The starting design is a nanobody (VHH) of 115 residues, posed against the single-stranded DNA-binding protein from Bacteroidales, a member of a family that coats and protects exposed single-stranded DNA. The structures and the outcomes described here are all computed; nothing has been tested at the bench, so whether any of these designs really binds is unknown. Numbers simply count along each chain as shown, not by an antibody scheme.

Target sequence: MDRSLNRIELRGNVGQDARINKVGENTVARFNVATNETYKDRSGNLKEETTWHTVTAWNGKGMPDFARIKKGVCVYVLGRLRQNRYTNAEGEEKVFYEVLASRVSLEEP
Starting design: QVQLQESGGGLVQAGGSLRLSCAASGSVYHNDLLTWYRQAPGKQREWVATMYGGDMRFYASSVEGRFTLSRDNAKNTVYLQMNSLKPEDTAVYYCNLDLILEGYWGQGTQVTVSS

Computed backbone of the complex, before any changes:
Amino acid sequence: MDRSLNRIELRGNVGQDARINKVGENTVARFNVATNETYKDRSGNLKEETTWHTVTAWNGKGMPDFARIKKGVCVYVLGRLRQNRYTNAEGEEKVFYEVLASRVSLEEP
Amino acid sequence: QVQLQESGGGLVQAGGSLRLSCAASGSVYHNDLLTWYRQAPGKQREWVATMYGGDMRFYASSVEGRFTLSRDNAKNTVYLQMNSLKPEDTAVYYCNLDLILEGYWGQGTQVTVSS
Repeated sequence: MDRSLNRIELRGNVGQDARINKVGENTVARFNVATNETYKDRSGNLKEETTWHTVTAWNGKGMPDFARIKKGVCVYVLGRLRQNRYTNAEGEEKVFYEVLASRVSLEEP
Repeated sequence: QVQLQESGGGLVQAGGSLRLSCAASGSVYHNDLLTWYRQAPGKQREWVATMYGGDMRFYASSVEGRFTLSRDNAKNTVYLQMNSLKPEDTAVYYCNLDLILEGYWGQGTQVTVSS
């Protein structure tokens, strides 16, 4: 019997200083990470695509001091994709995704 | 762009109940961290309760079993139902909303519990 797989790996740059919240005795950090991909289109033109990823990390094993997650820092993130649903004030259902991290490592430039 | 408004505070006798509301205006997400804090005169601000997502709720030990979080997504409002109130619960209650890249605070609502 096959098990489901839900695994996300990112290496990229933090877009803004992580927001850090205390929840009881736990701490959670939330931030976004930019990843870039360069490719050629059908005409041979060089294109660059940037994707922003929302990351949520709870303190624990595999986590750095969250205060070090600053804008511009290069990070490696291992986690899983989590879908969130929300109805806005206009009654429209919105869906967005986050990476729920199991490991975050700070990398030297 | 997002504004938070607390309401529902007031004067109540010990053993009574109040329901606080934290209403958000604007485009608000509901995978957010919404936290209630309180601050009594002369004391540091104290964590009370946090709602994360639709089903994760956390409470300080001093209020667990007496306070209950709930949410009305259509109104962009989170409630704090406060039962069995004690004089020690007297404080200004603040809500905080964390939208990952930005955070917002309300102005606070006074809760006074007389003995």

The nanobody sits on a face of the target built mostly from strands, rich in arginines and aromatic residues. In CDR1, Y29 and H30 lie against the target's Y86, N31 reaches N84 and F96, and L33 covers N21 and R30. In CDR2, Y52 rests on W58 and hydrogen-bonds to R82 and E98, while T50 and F58 meet V23, as does W47 from the framework. In CDR3, D98 forms a salt bridge with R19 and hydrogen bonds to N21 and R30, I100 nestles among R30, F31 and T54, and L101 touches N32. This is the first parent sequence.

The first substitution is F58M, in CDR2, where the phenylalanine lies against the target's V23. Here binding to the target is predicted to be essentially unaffected. M58 still touches V23 and also reaches W58, while binder Y37 gains a hydrogen bond to the backbone of K22 and L101 lets go of N32. Both side chains are hydrophobic, which probably explains why the swap is tolerated. The parent sequence stays as it is.

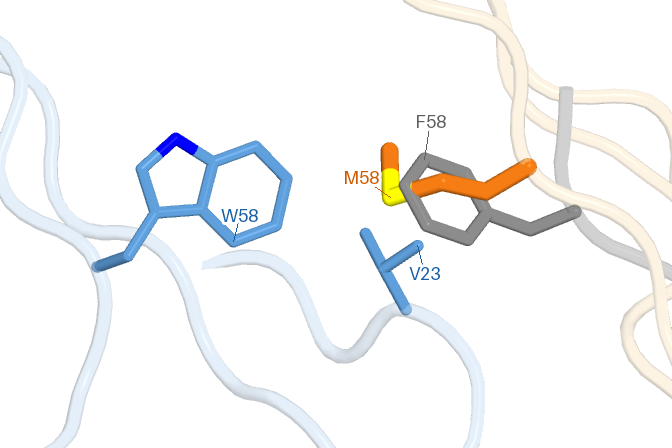
F58M in close-up, with the old side chain gray, the new one orange and the target's V23 and W58 blue. In every panel, a dashed line is a polar contact in that particular model; a bond that most other predictions lack is treated as absent in the text.

The next design carries D32T. D32 is in CDR1 and only grazes the target's R30. In the D32T variant, the predicted bond with the target is about as strong as in the parent sequence. T32 grazes R30 just as lightly, although Y29 loses F96, N31 loses N84 and L101 loses N32. The aspartate's charge makes no salt bridge in the parent, so its removal plausibly costs little. The substitution is not kept.

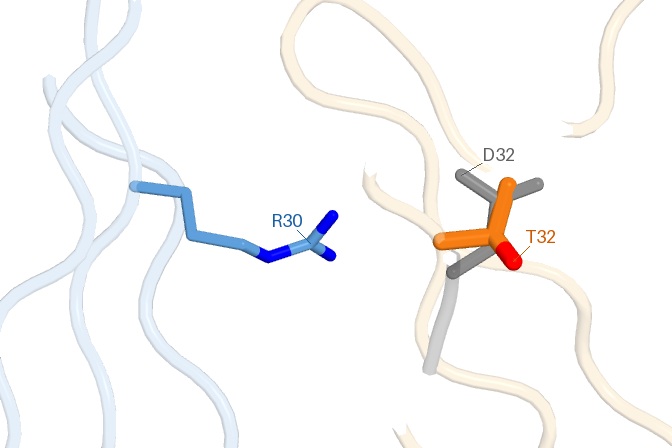
D32T in close-up, beside R30 of the target.

I100L swaps one CDR3 hydrophobic residue for its isomer. In the parent sequence, I100 touches the target's R30, F31 and T54. With I100L, the predicted hold of the binder on the target tightens. The contacts don't explain this: L100 keeps only R30, and contacts from N31 to N84, D98 to R19 and L101 to N32 drop out, although D98 keeps its salt bridge. The one gain is framework N76 against T87. I100L is carried forward, and the parent sequence now has L100.

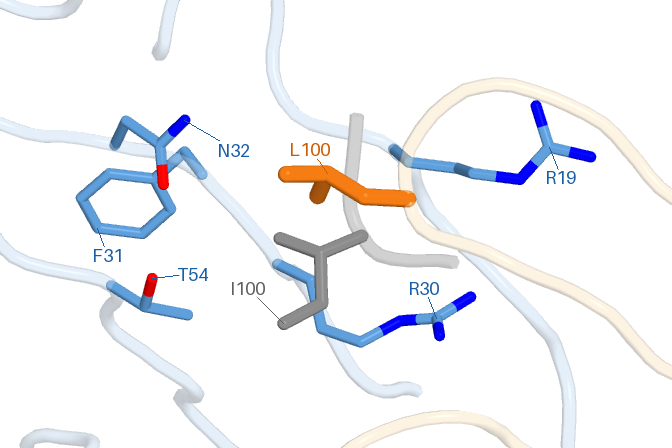
I100L in close-up, with R19, R30, F31, N32 and T54 of the target.

G53H is in CDR2, where the glycine has only slight contact with the target's R82 and N84. According to the prediction, the G53H variant binds the target worse than the parent sequence. The model doesn't settle on a reliable placement for H53, so there are no new contacts to read. Size is the likely problem, since an imidazole ring needs room that a glycine never did. G53 stays.

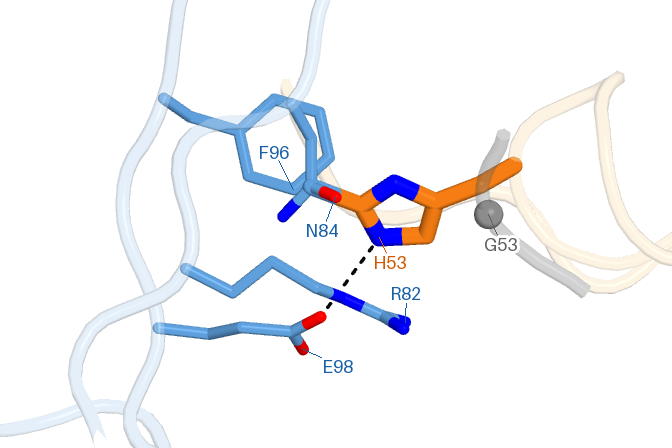
G53H in close-up, near R82, N84, F96 and E98 of the target.

G103D is near the end of CDR3, where the glycine brushes the target's R19. Modelled against the target, G103D comes out above the parent sequence. D103 forms a salt bridge with R19, and D98 also comes to rest against that arginine. The attraction between opposite charges is the probable reason. G103D is carried forward, joining I100L in the parent sequence.

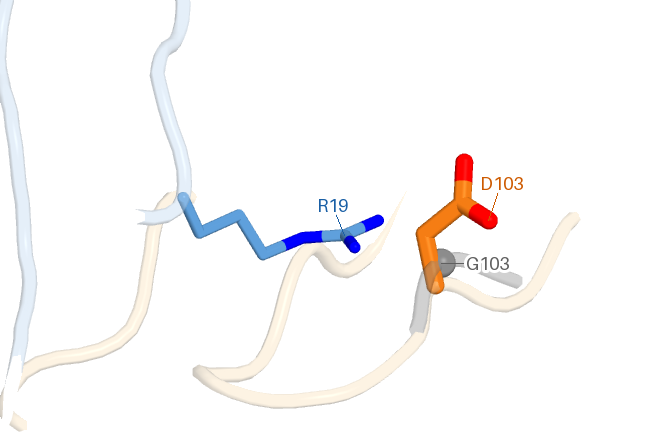
G103D in close-up, facing R19 of the target.

D32G returns to the CDR1 aspartate, which still only skims the target's R30. Binding to the target is predicted to be unaffected by it, within the doubt of the model. G32 skims R30 in the same way, and no other contact changes. As with threonine, losing the charge seems to matter little, probably because the side chain does little at the interface. The parent sequence is unchanged.

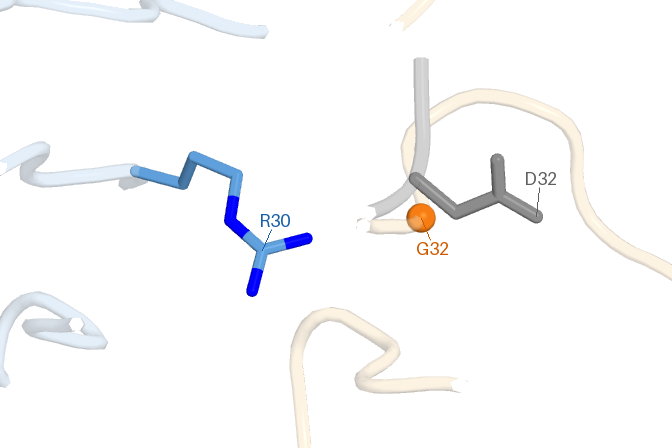
D32G in close-up, beside R30 of the target.

D98H+L101F+E102Y changes three neighbors in CDR3. In the parent, D98 has salt bridges with the target's R19 and R30 and a hydrogen bond to N21, L101 hydrogen-bonds to R19 through its backbone, and E102 lightly touches R19. In this triple variant, the predicted bond with the target is much weaker than in the parent sequence. H98 keeps its backbone hydrogen bond to R30 and leans on N21, but both salt bridges are gone. F101 reaches Q16, and Y102 hydrogen-bonds to R19 through its backbone. L33 loses N21 and R30. The lost negative charge is a plausible cause, but three changes made together can't be told apart here. None is kept.

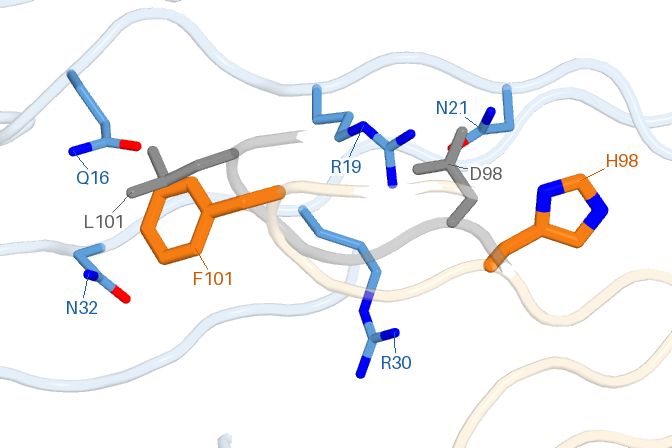
D98H and L101F in close-up, from the design that also has E102Y, with Q16, R19, N21, R30 and N32 of the target.

Y52W is at the center of CDR2, where the tyrosine hydrogen-bonds to the target's T56 and E98 and lies against T56, W58 and R82. With Y52W, the predicted hold of the binder on the target loosens. W52 still covers T56, W58 and R82 and adds contact with E98 and the target's own L100, yet both hydrogen bonds disappear. N31 gains one to T56, which evidently doesn't make up the difference. Tryptophan has no hydroxyl group, and that is the likely cost. Y52 stays.

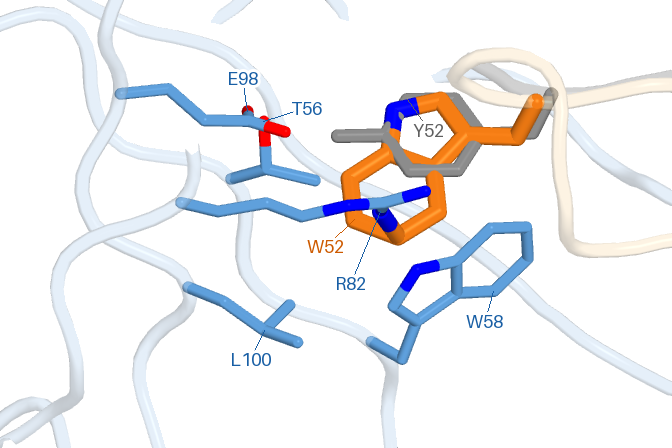
Y52W in close-up, with T56, W58, R82, E98 and L100 of the target.

G53A revisits the CDR2 glycine that sits lightly near the target's R82 and N84. According to the prediction, the G53A variant binds the target no differently from the parent sequence. A53 has the same slight contact, D55 comes to rest against R82, and D98 loses some of its contact with R19. A methyl group is small, so it probably fits where the histidine at this position did not. G53 remains in the parent sequence.

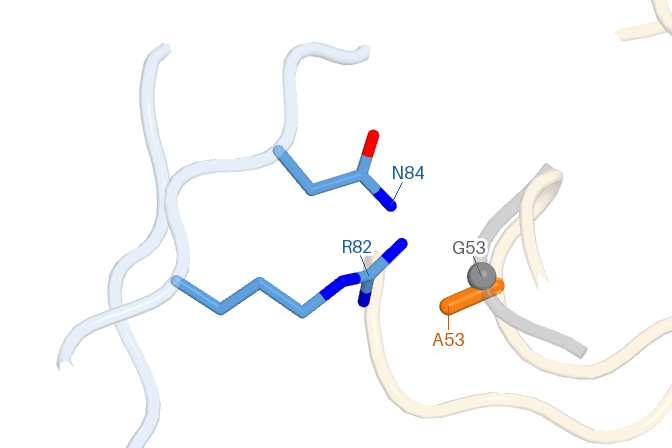
G53A in close-up, near R82 and N84 of the target.

L33W+L100D+L101Y spans CDR1 and CDR3. L33 lies against the target's N21, V28, R30 and W58, L100 covers R30, and L101 offers its backbone hydrogen bond to R19. Modelled against the target, this triple variant falls far below the parent sequence. None of the three new residues is placed reliably, so its contacts can't be read. Bulk at 33 and a charge in place of a hydrophobic side chain at 100 are both possible causes, but the combination doesn't separate them. The parent sequence stands.

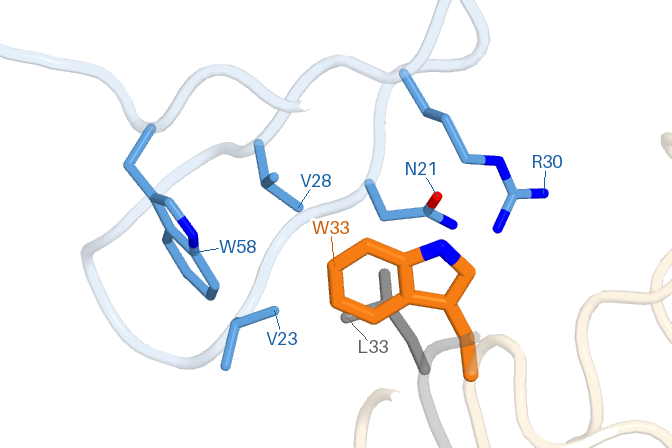
L33W in close-up, from the design that also has L100D and L101Y, with N21, V23, V28, R30 and W58 of the target.

D98H is now examined alone. D98 holds the target's R19 and R30 by salt bridges and N21 by a hydrogen bond, and its backbone also hydrogen-bonds to R30. Binding to the target is predicted to be greatly diminished by it. H98 retains only the backbone hydrogen bond, while L33 loses R30 and L101 loses its hydrogen bond to R19. The likely reason is the missing negative charge between two arginines. This also shows that D98H is enough by itself to do serious predicted harm, whatever its two partners add in the earlier triple. D98 stays.

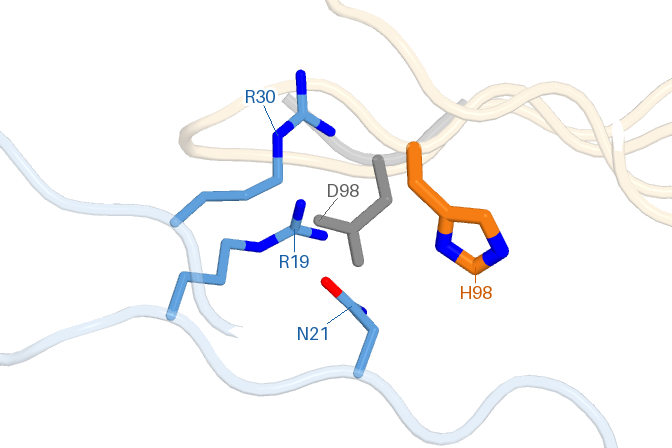
D98H in close-up, with R19, N21 and R30 of the target.

L99W is next door in CDR3, where L99 meets the target through a backbone hydrogen bond to R19. In the L99W variant, the predicted bond with the target is much weaker than in the parent sequence. W99 makes no lasting contact, and D98 loses its salt bridge with R30. Tryptophan's extra bulk probably disturbs this part of the loop. L99 is retained.

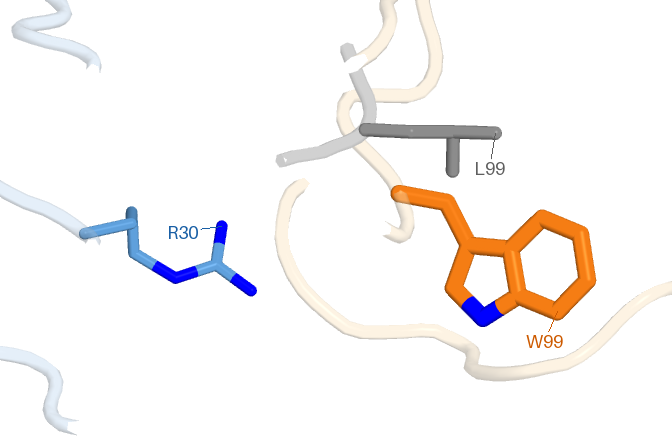
L99W in close-up, near R30 of the target.

Y52G removes the CDR2 side chain that hydrogen-bonds to the target's T56 and E98 and rests on T56, W58 and R82. With Y52G, the predicted hold of the binder on the target loosens sharply. G52 has no stable contact, the whole pose shifts, and the salt bridge from D55 to R82 and the backbone hydrogen bond from L101 to R19 both go. Glycine offers neither an aromatic ring nor a hydroxyl, which likely explains why it fares worse than tryptophan. Y52 stays.

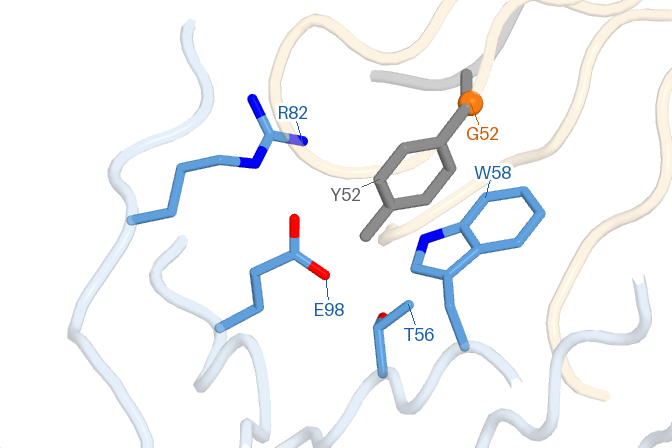
Y52G in close-up, with T56, W58, R82 and E98 of the target.

D98V tests another side chain at the residue that bridges the target's R19 and R30 and hydrogen-bonds to N21. According to the prediction, the D98V variant binds the target worse than the parent sequence, though the drop is smaller than with histidine. V98 keeps only the backbone hydrogen bond to R30. E102 gains one to R19 through its own backbone, while L33 loses R30. Valine has no charge to offer the arginines, which fits the result. D98 stays.

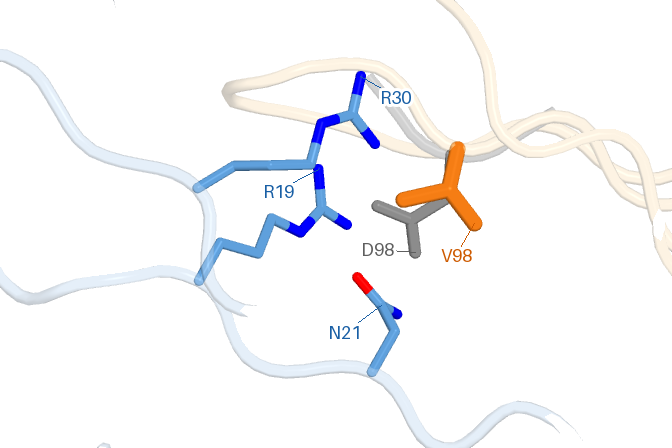
D98V in close-up, with R19, N21 and R30 of the target.

Y52I+F58L+L100S changes two CDR2 residues and one in CDR3. Y52 has its hydrogen bonds to the target's T56 and E98 and its contacts with T56, W58 and R82; F58 lies against V23 and W58; L100 covers R30. Modelled against the target, this variant lands far below the parent sequence. The new residues have no dependable placement. Isoleucine lacks tyrosine's ring and hydroxyl, a likely part of the loss, but the shares of the other two remain unknown. Nothing is carried forward.

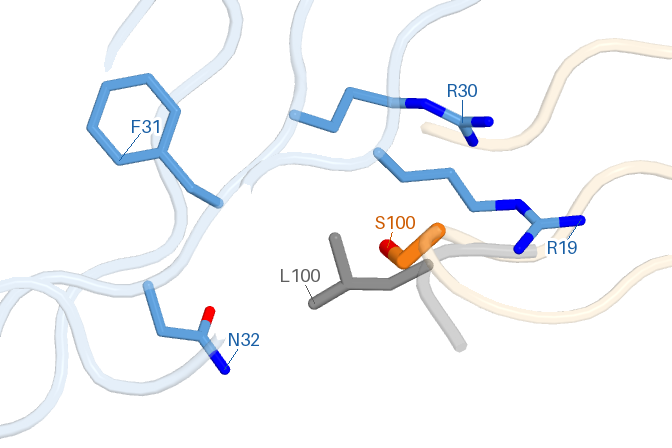
L100S in close-up, from the design that also has Y52I and F58L, laid onto the earlier design's pose with R19, R30, F31 and N32 of the target.

N31Q lengthens a CDR1 side chain that rests on the target's F96. Binding to the target is predicted to be unaffected by it. Q31 keeps F96, adds contact with R30 and T54, and hydrogen-bonds to R30 through its backbone. The contacts don't say why these additions bring no gain; the side chains are at least alike, both neutral amides. N31 stays in the parent sequence.

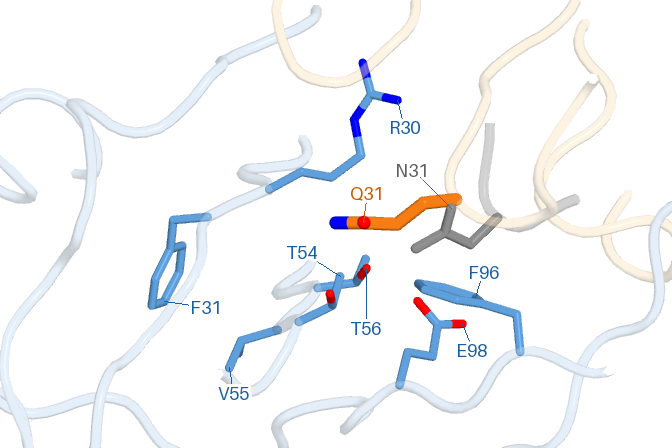
N31Q in close-up, with R30, F31, T54, V55, T56, F96 and E98 of the target.

H30G+L99T+L101Y combines one CDR1 change with two in CDR3. H30 lies against the target's Y86, while L99 and L101 each hydrogen-bond to R19 through the backbone. In this variant, the predicted bond with the target is stronger than in the parent sequence. G30 only skims N84, R85, Y86 and F96, but T99 and Y101 keep their backbone hydrogen bonds, and Y101 also covers Q16. Framework N73 gains a hydrogen bond to E93, while L33 loses V28 and D98 loses some contact with R19. The larger side chain at 101 may help, but the three changes can't be credited separately. All three are carried forward.

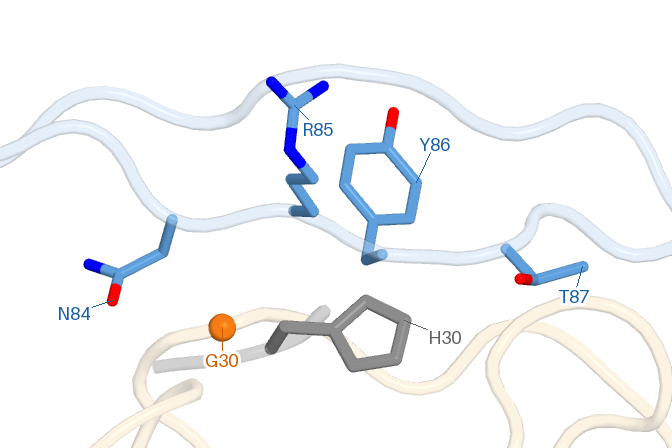
H30G in close-up, from the design that also has L99T and L101Y, with N84, R85, Y86 and T87 of the target.

The overall best is therefore the starting design with H30G, L99T, I100L, L101Y and G103D, predicted to bind much better than the start.

Final design: QVQLQESGGGLVQAGGSLRLSCAASGSVYGNDLLTWYRQAPGKQREWVATMYGGDMRFYASSVEGRFTLSRDNAKNTVYLQMNSLKPEDTAVYYCNLDTLYEDYWGQGTQVTVSS

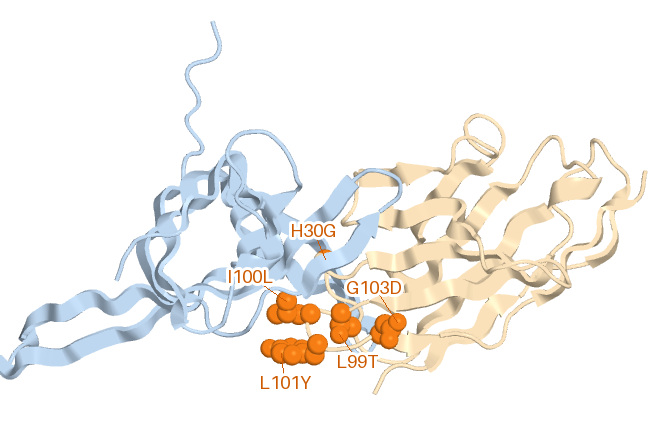
The whole final complex, with the target pale blue, the binder pale orange and the side chains that differ from the start shown as orange spheres.

Its modelled interface earns only moderate confidence. D98 bridges R19 and R30, Y52 hydrogen-bonds to T56 and E98, and D55 pairs with R82. The salt bridge that D103 makes when first introduced is not among the contacts in this final pose, so its lasting role is uncertain.

What this target wants, as far as the predictions go, is first an acid at 98. Its arginines R19 and R30 favor a negative charge there, and both histidine and valine cost binding. An aspartate at 103 is also favored, with the doubt just noted. At 52 the predictions favor tyrosine, which combines an aromatic surface for W58 with hydrogen bonds to T56 and E98; tryptophan keeps the surface but not those bonds, and glycine loses both.

Leucine is favored over isoleucine at 100, for reasons the contacts leave open. Position 58 accepts phenylalanine or methionine against V23 and W58, while leucine there is seen only in a losing combination. L33 covers N21 and R30 and is best left alone, although its replacement is never tried by itself. Position 53 should stay small: alanine passes, histidine does not. Position 99 should avoid tryptophan; threonine is accepted there, but only alongside glycine at 30 and tyrosine at 101, a set best kept together until its members are tested singly. Positions 31 and 32 look forgiving, with glutamine tolerated at 31 and threonine or glycine at 32, so changes there are predicted to gain little.